# Mutating a nanobody against a centromere protein C-like target

The starting design was a 124-residue nanobody (VHH) modelled against a centromere protein C-like protein from Bifurcata, possibly a single domain of it.

Target sequence: MYSFSAFVTDCVSSSNSHLLFISDDTVSIYKHLNTPFFSAGKLILKPLKEKGFQYSHTDTLVYHISCGKLLLTLYDQCYRLTAGDYFFIPPGNVYNIRNLLNKECVVFFTQMKGSRSENS

Starting nanobody: QVQLQESGGGLVQAGGSLRLSCATSTHISSIYYMAWFRQAPGKEREFVAVLRTSDGSTDYANSVKNRFTISRDNAKNTVYLQMNSLKPEDTAVYYCAALNSPDLVGLDEDDINWGQGTQVTVSS

This is the structural model for those sequences.
């Protein structure tokens, strides 16, 4: 449970700070916000690289392209998307995103956390 | 759950080298990513290096690129961090981590198994 009263900084993150940074040879990921219900941050897709076919078991991943152009593959459908576009990935659905440009593609994300089996 | 035990930390002079080890309780191939993080006093825990177990690809934080190398020995269920050209700013507790998510965007605190950490101190 977050409270606004005395700890406004728990609700705010600047672009030059983050809760978690991790990178592999295709993406850099900055998580800026994290609560029991969601997380949010940005994904940088490196030039001409693809994230690879991945999925979340329980979470919905909502993406907003801030900069660049990418190819979304969701199941057997392909979508060419550019800055300003949105897409989301329902739980359990395999997807891939490929950077179509020889420059960084910046994508903001929100991870909407689903029910976890730790309660059962 | 995966249990991780780091070793190899210690005191070293600037310009020196150390190799950290992280023994895992399971086959490394059953874990999606193995990573190293570090935490200096009064600072947030920060990413150092990652290895994707499926294909062995690696990446590093800019501050350690070309000086540190993550590697593995599957037969020994061990991940290594070779640290060369050490600087005083590399002083920190180093943590091994198993990242149990196939999608790094979806990685949650419950998906990370942390080791207990090993102290690295670099003196000038």

All structures and outcomes described here were computed, and none was measured. Residues are numbered sequentially along each chain, without an antibody numbering scheme.

The nanobody's framework residues Phe37 and Phe47 lay against the target strand running from Leu20 to Ser23. In CDR2, Val50 and Arg52 met the acidic target loop that follows, while the binder's Asp59 hydrogen-bonded to target Ser23 and paired with Lys46. CDR3 extended over hydrophobic strand residues, including target Ile22, Ile29 and Phe109, and reached the charged side chains around them.

Each mutant was compared with the parent sequence, meaning the best design up to that point.

## 1. P102F

The CDR3 mutation P102F gave a poorer predicted binder. Pro102 had hydrogen-bonded through its backbone to target Gln54, but the mutant could not be placed on the target with confidence. Phenylalanine keeps the backbone carbonyl, so its bulky, nonpolar ring may have been the difficulty beside this polar loop residue.

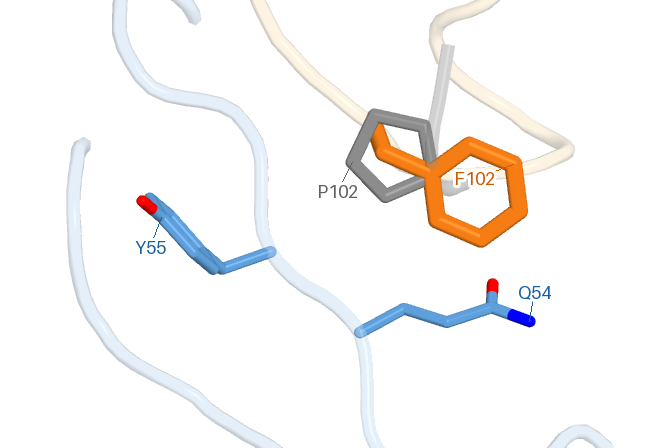
P102F near target Gln54 and Tyr55, with the old side chain in gray, the new one in orange and target residues in blue. Dashes in these pictures mark polar contacts in a single prediction; the text follows the consensus of the predictions, so the two can differ.

## 2. L99T

With L99T in CDR3, the design ranked far lower. Leu99 had rested against target Ile22, a pairing of two aliphatic side chains. Threonine is shorter and partly polar and probably could not cover the same surface, although the mutant's position was too uncertain to show this.

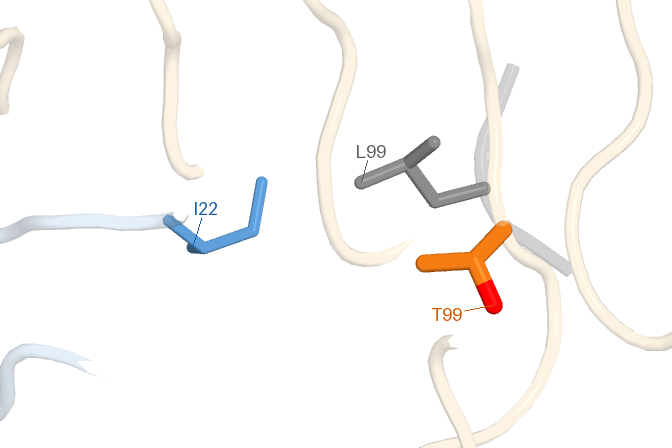
L99T beside target Ile22.

## 3. V105Y

V105Y, in the middle of CDR3, made a much poorer predicted binder. Val105 had nestled among target Ile29, Leu61 and Phe109, with its backbone hydrogen-bonded to Lys31. No reliable arrangement emerged for tyrosine, which suggests that this hydrophobic patch had little room for a long ring ending in a hydroxyl.

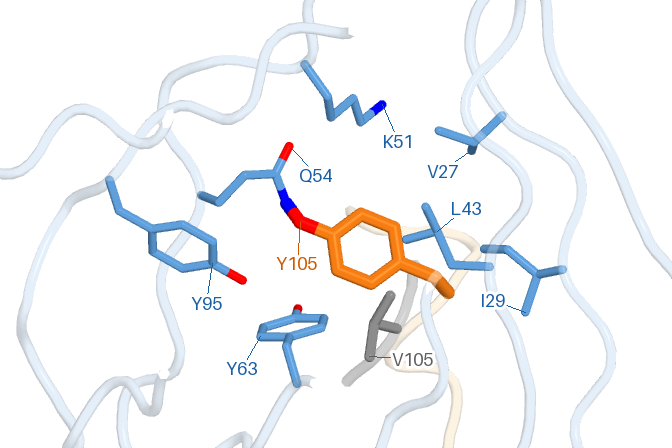
V105Y among target residues including Ile29, Leu43, Lys51 and Tyr63.

## 4. D103L

The CDR3 mutant D103L ranked well below the parent sequence. Asp103 had formed a salt bridge with target Lys51, hydrogen-bonded to Tyr95 and leaned against Gln54. Leucine is similar in shape but has neither charge nor side-chain hydrogen bonding, a likely reason that no dependable complex was obtained.

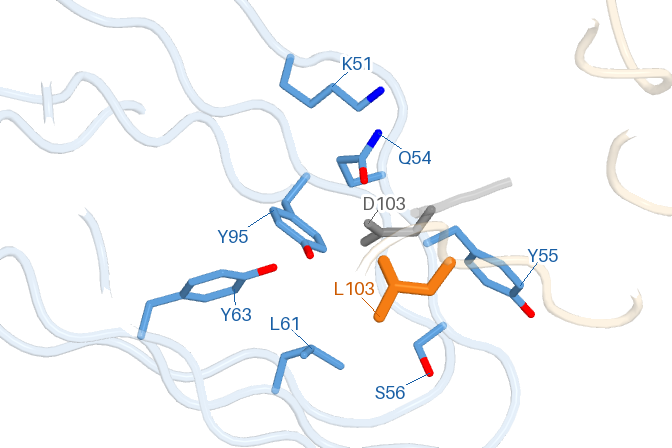
D103L with target residues including Lys51, Gln54 and Tyr95.

## 5. D108E

Lengthening a CDR3 acid through D108E produced a poorer predicted binder. Asp108 had made salt bridges with Lys113 and Arg116 in a target loop. Glutamate preserved the charge, yet the binding mode became uncertain. Its extra methylene may have carried the carboxylate out of position, so even a conservative mutation can be costly.

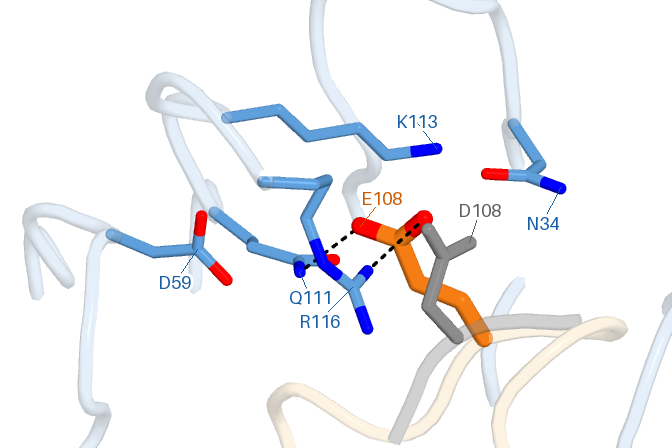
D108E near target Asp59, Lys113 and Arg116.

## 6. R52N

In CDR2, R52N ranked lower than the parent sequence. Arg52 had been salt-bridged to target Asp24 and Asp25. Asparagine can donate hydrogen bonds, but it is short and neutral. The mutant had no well-defined placement, plausibly because the acidic loop had lost its positive partner.

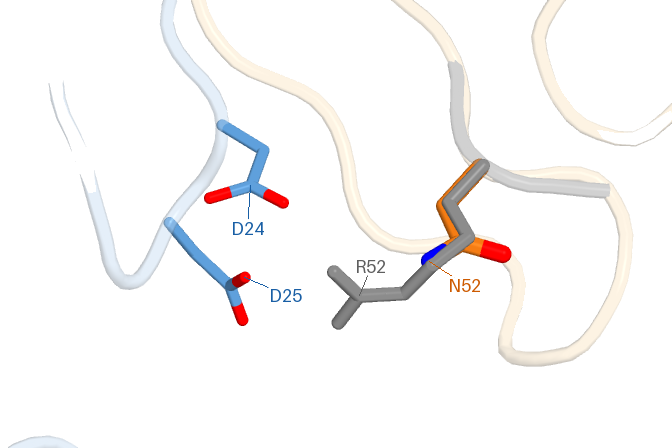
R52N laid onto the earlier design's pose, beside target Asp24 and Asp25.

## 7. G106W

G106W, in CDR3, was a far poorer predicted binder. Gly106 had used its backbone to hydrogen-bond to target Gln111. The largest side chain now stood where there had been none, and the complex could no longer be modelled reliably. The indole may have been too big to fit while the backbone stayed close to the target strand.

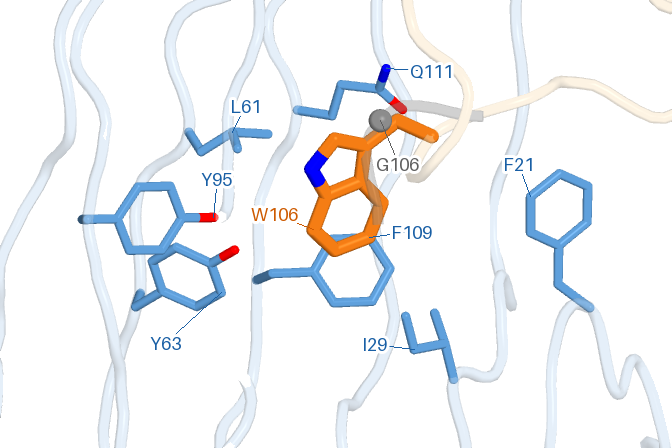
G106W with target residues including Leu61, Phe109 and Gln111.

## 8. R52Y

Placing tyrosine in CDR2 with R52Y ranked the design much lower. The salt bridges from Arg52 to target Asp24 and Asp25 were again impossible, and the mutant's orientation was unresolved. Tyrosine reaches farther than asparagine but is also neutral, so both results pointed to a need for positive charge here.

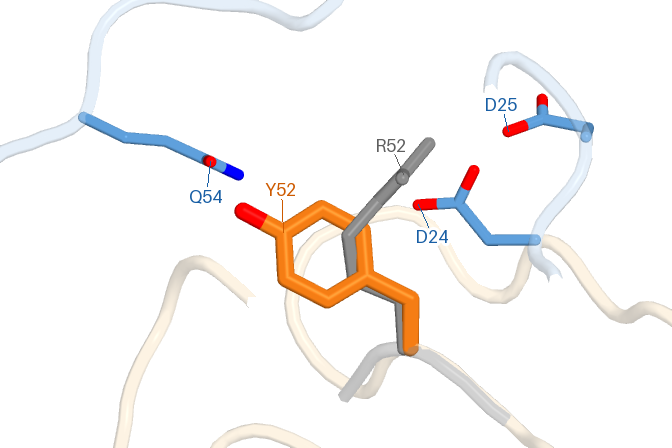
R52Y laid onto the earlier design's pose, near target Asp24, Asp25 and Gln54.

## 9. P102L

The CDR3 mutant P102L fell far below the parent sequence in rank. The backbone hydrogen bond from Pro102 to target Gln54 could not be confirmed, since no trustworthy complex was found. Like phenylalanine, leucine added nonpolar bulk, which this position apparently did not suit.

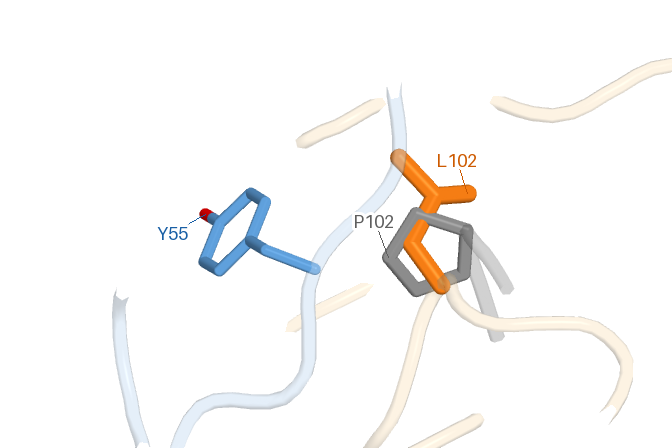
P102L beside target Tyr55.

## 10. L104W

A much poorer predicted binder resulted from L104W in CDR3. Leu104 had fitted against Ile22 and Ile29 on the target's strands. Tryptophan is also hydrophobic, but its broad, rigid ring may not have matched the space between them. The model left the mutant's placement in doubt.

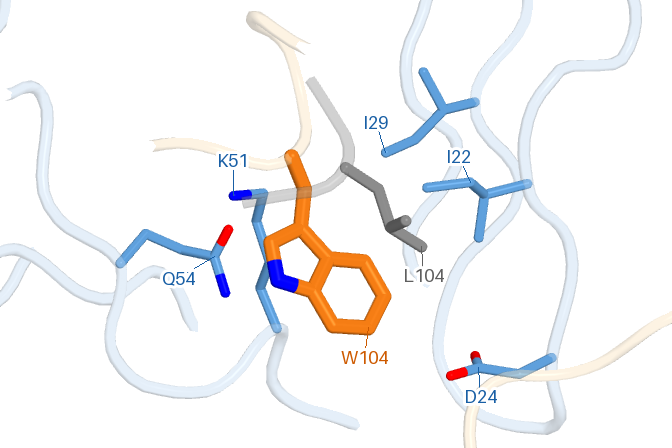
L104W with target residues including Ile22, Asp24 and Ile29.

## 11. D103F

D103F, also in CDR3, ranked far lower. Phenylalanine could reproduce neither the salt bridge from Asp103 to target Lys51 nor its hydrogen bond to Tyr95, and the mutant found no convincing position. Aliphatic and aromatic replacements had both fared badly, implying that the carboxylate itself mattered.

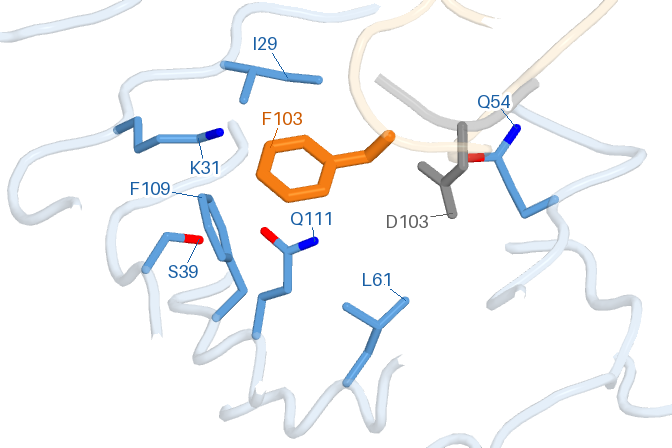
D103F with target residues including Ile29, Lys31, Gln54 and Phe109.

## 12. G106D

The CDR3 mutation G106D gave a far better predicted binder. Asp106 kept the backbone hydrogen bond that glycine had made to target Gln111. Its side chain added hydrogen bonds to Ser56 and Gln111 and lay against Ser56 and the target's Asp59. These gains apparently outweighed the nearness of the like charge on that aspartate. Together with the tryptophan result, this suggested room for a small polar group.

Other contacts shifted as well. The binder's Tyr33, in CDR1, now touched and hydrogen-bonded to target Asp24. Its Val105 gained contact with target Leu43, while losing Leu61 and the backbone bond to Lys31. This mutant became the parent sequence.

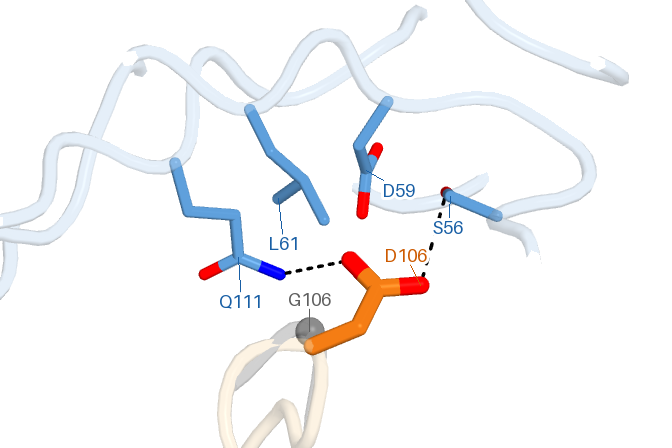
G106D among target Ser56, Asp59, Leu61 and Gln111.

## 13. P102E

Added to G106D, the CDR3 mutation P102E ranked higher. Glu102 retained the backbone hydrogen bond to target Gln54 and also rested against that residue. Proline was therefore dispensable in this background, and a flexible, polar side chain may have suited the site better than phenylalanine or leucine. Those had been tested before G106D, however, so the comparison was imperfect. P102E was carried forward.

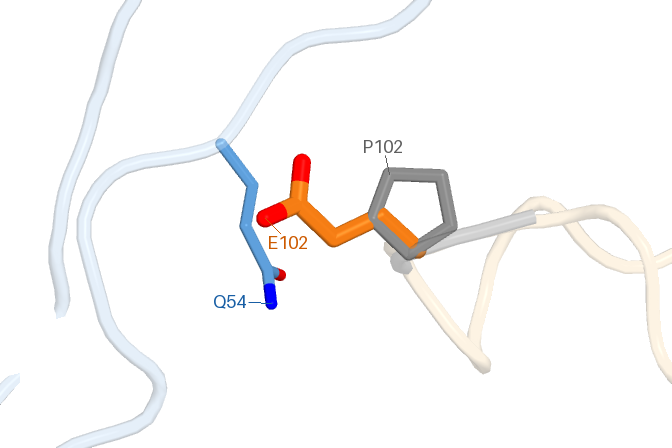
P102E beside target Gln54.

## 14. D111Y

D111Y, late in CDR3, was a much poorer predicted binder. The binder's Asp111 had made no persistent contact with the target, yet the tyrosine mutant could not be positioned reliably. The contacts do not explain this result.

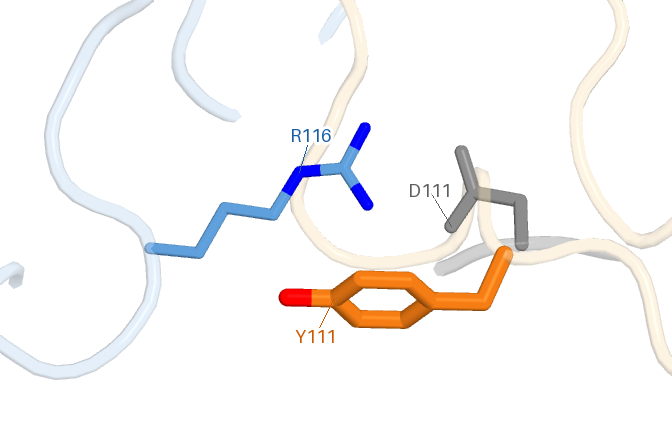
D111Y laid onto the earlier design's pose, near target Arg116.

## 15. S57R

The CDR2 mutant S57R ranked far below the parent sequence. Ser57 had only grazed target Asp25, whereas Arg57 lay against it and formed a salt bridge. At the same time, the binder's Tyr33, Val50 and Leu104 all lost their packing against target Asp24. The new ion pair seems to have come at the expense of the neighboring fit, showing why a mutation must be judged across the whole interface.

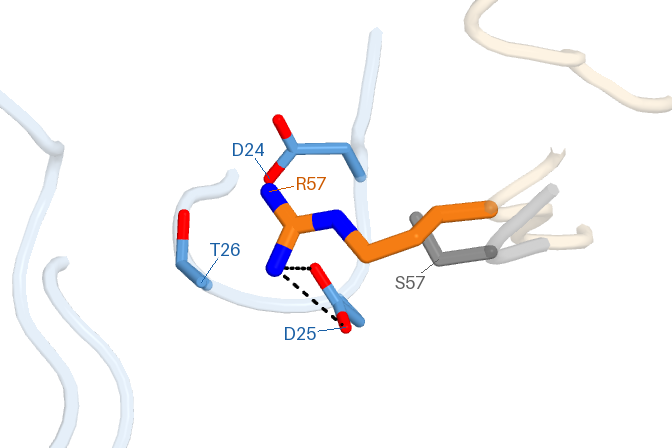
S57R near target Asp24, Asp25 and Thr26.

## 16. L99Y

Introducing L99Y into CDR3 left a far poorer predicted binder. Leu99 had still been in contact with target Ile22, while the tyrosine mutant had no secure placement. Since a smaller and a larger side chain had both done badly, leucine's size and wholly nonpolar character were probably well matched to the site.

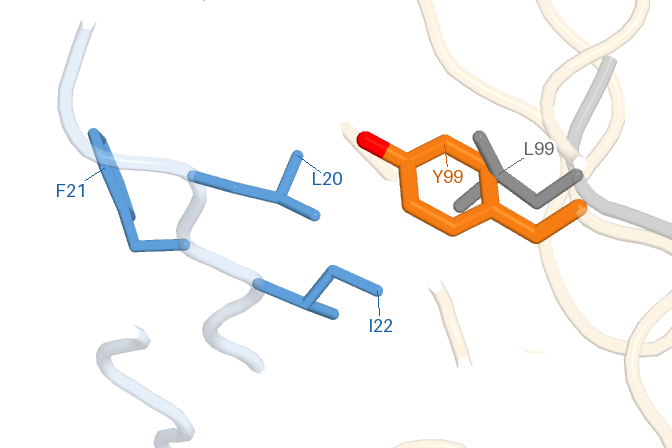
L99Y beside target Leu20, Phe21 and Ile22.

## 17. D111G

Removing a CDR3 side chain with D111G ranked the design much lower. As with tyrosine, the complex became uncertain even though the binder's Asp111 had no lasting target contact to lose. The aspartate may have supported the loop's shape or contributed a useful negative charge from a distance, but neither role was demonstrated.

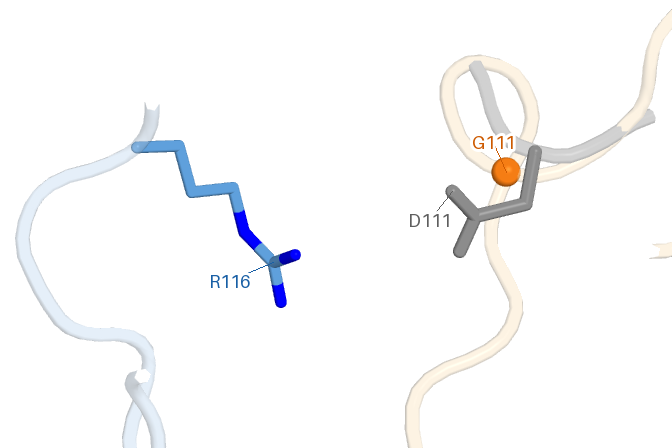
D111G near target Arg116.

## 18. S101N

S101N, in CDR3, yielded a better predicted binder. Neither serine nor asparagine held a consistent contact with the target, although the binder's Asp106 now also touched target Leu61. A small adjustment of the loop may have been responsible, since no direct contact accounts for the gain. The mutation was kept.

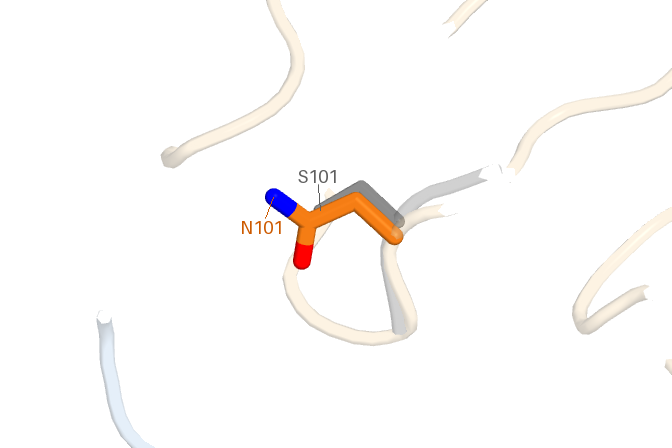
S101N, with no target residue close enough to be drawn.

## The final design

The best design overall was S101N + P102E + G106D. It ranked far higher than the starting nanobody, and its interface was predicted with confidence.

Final nanobody: QVQLQESGGGLVQAGGSLRLSCATSTHISSIYYMAWFRQAPGKEREFVAVLRTSDGSTDYANSVKNRFTISRDNAKNTVYLQMNSLKPEDTAVYYCAALNNEDLVDLDEDDINWGQGTQVTVSS

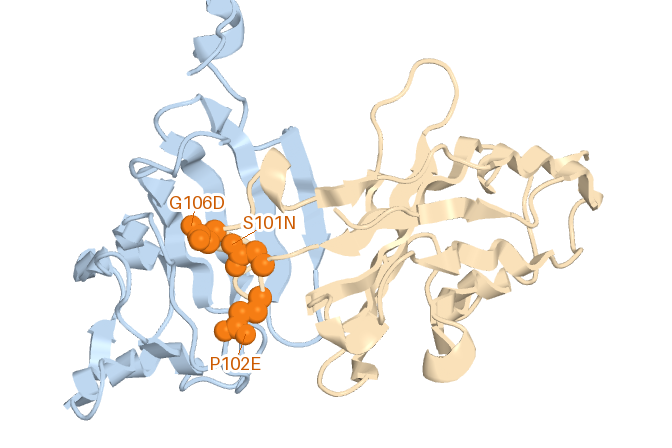
The whole final complex, with the target in pale blue, the binder in pale orange and the side chains that differ from the start as orange spheres.

## What the target wants from a binder

The predictions favored a hydrophobic center built from modest aliphatic side chains. The binder's Leu99 and Leu104 covered target Ile22, and its Val105 ended up against target Leu43, Lys51, Tyr63 and Phe109. Framework Phe37 and Phe47 extended the nonpolar contact, though neither was mutated.

Around that center, the predictions favored well-placed charged and polar groups. These were an arginine at binder position 52 for target Asp24 and Asp25, and aspartates at 103 for target Lys51 and Tyr95, at 106 for target Ser56 and Gln111, and at 108 for target Lys113 and Arg116. Glutamate was preferred at binder position 102, beside target Gln54. Asparagine at 101 and aspartate at 111 were also favored without steady target contacts.

The predictions argued against large aromatic substitutions at every position where they were tried, and against neutral replacements for the binder's Arg52, Asp103 or Asp111. They also disfavored threonine at 99, leucine at 102, a longer acid at 108, and an arginine at 57 that gained a salt bridge while packing around target Asp24 was lost.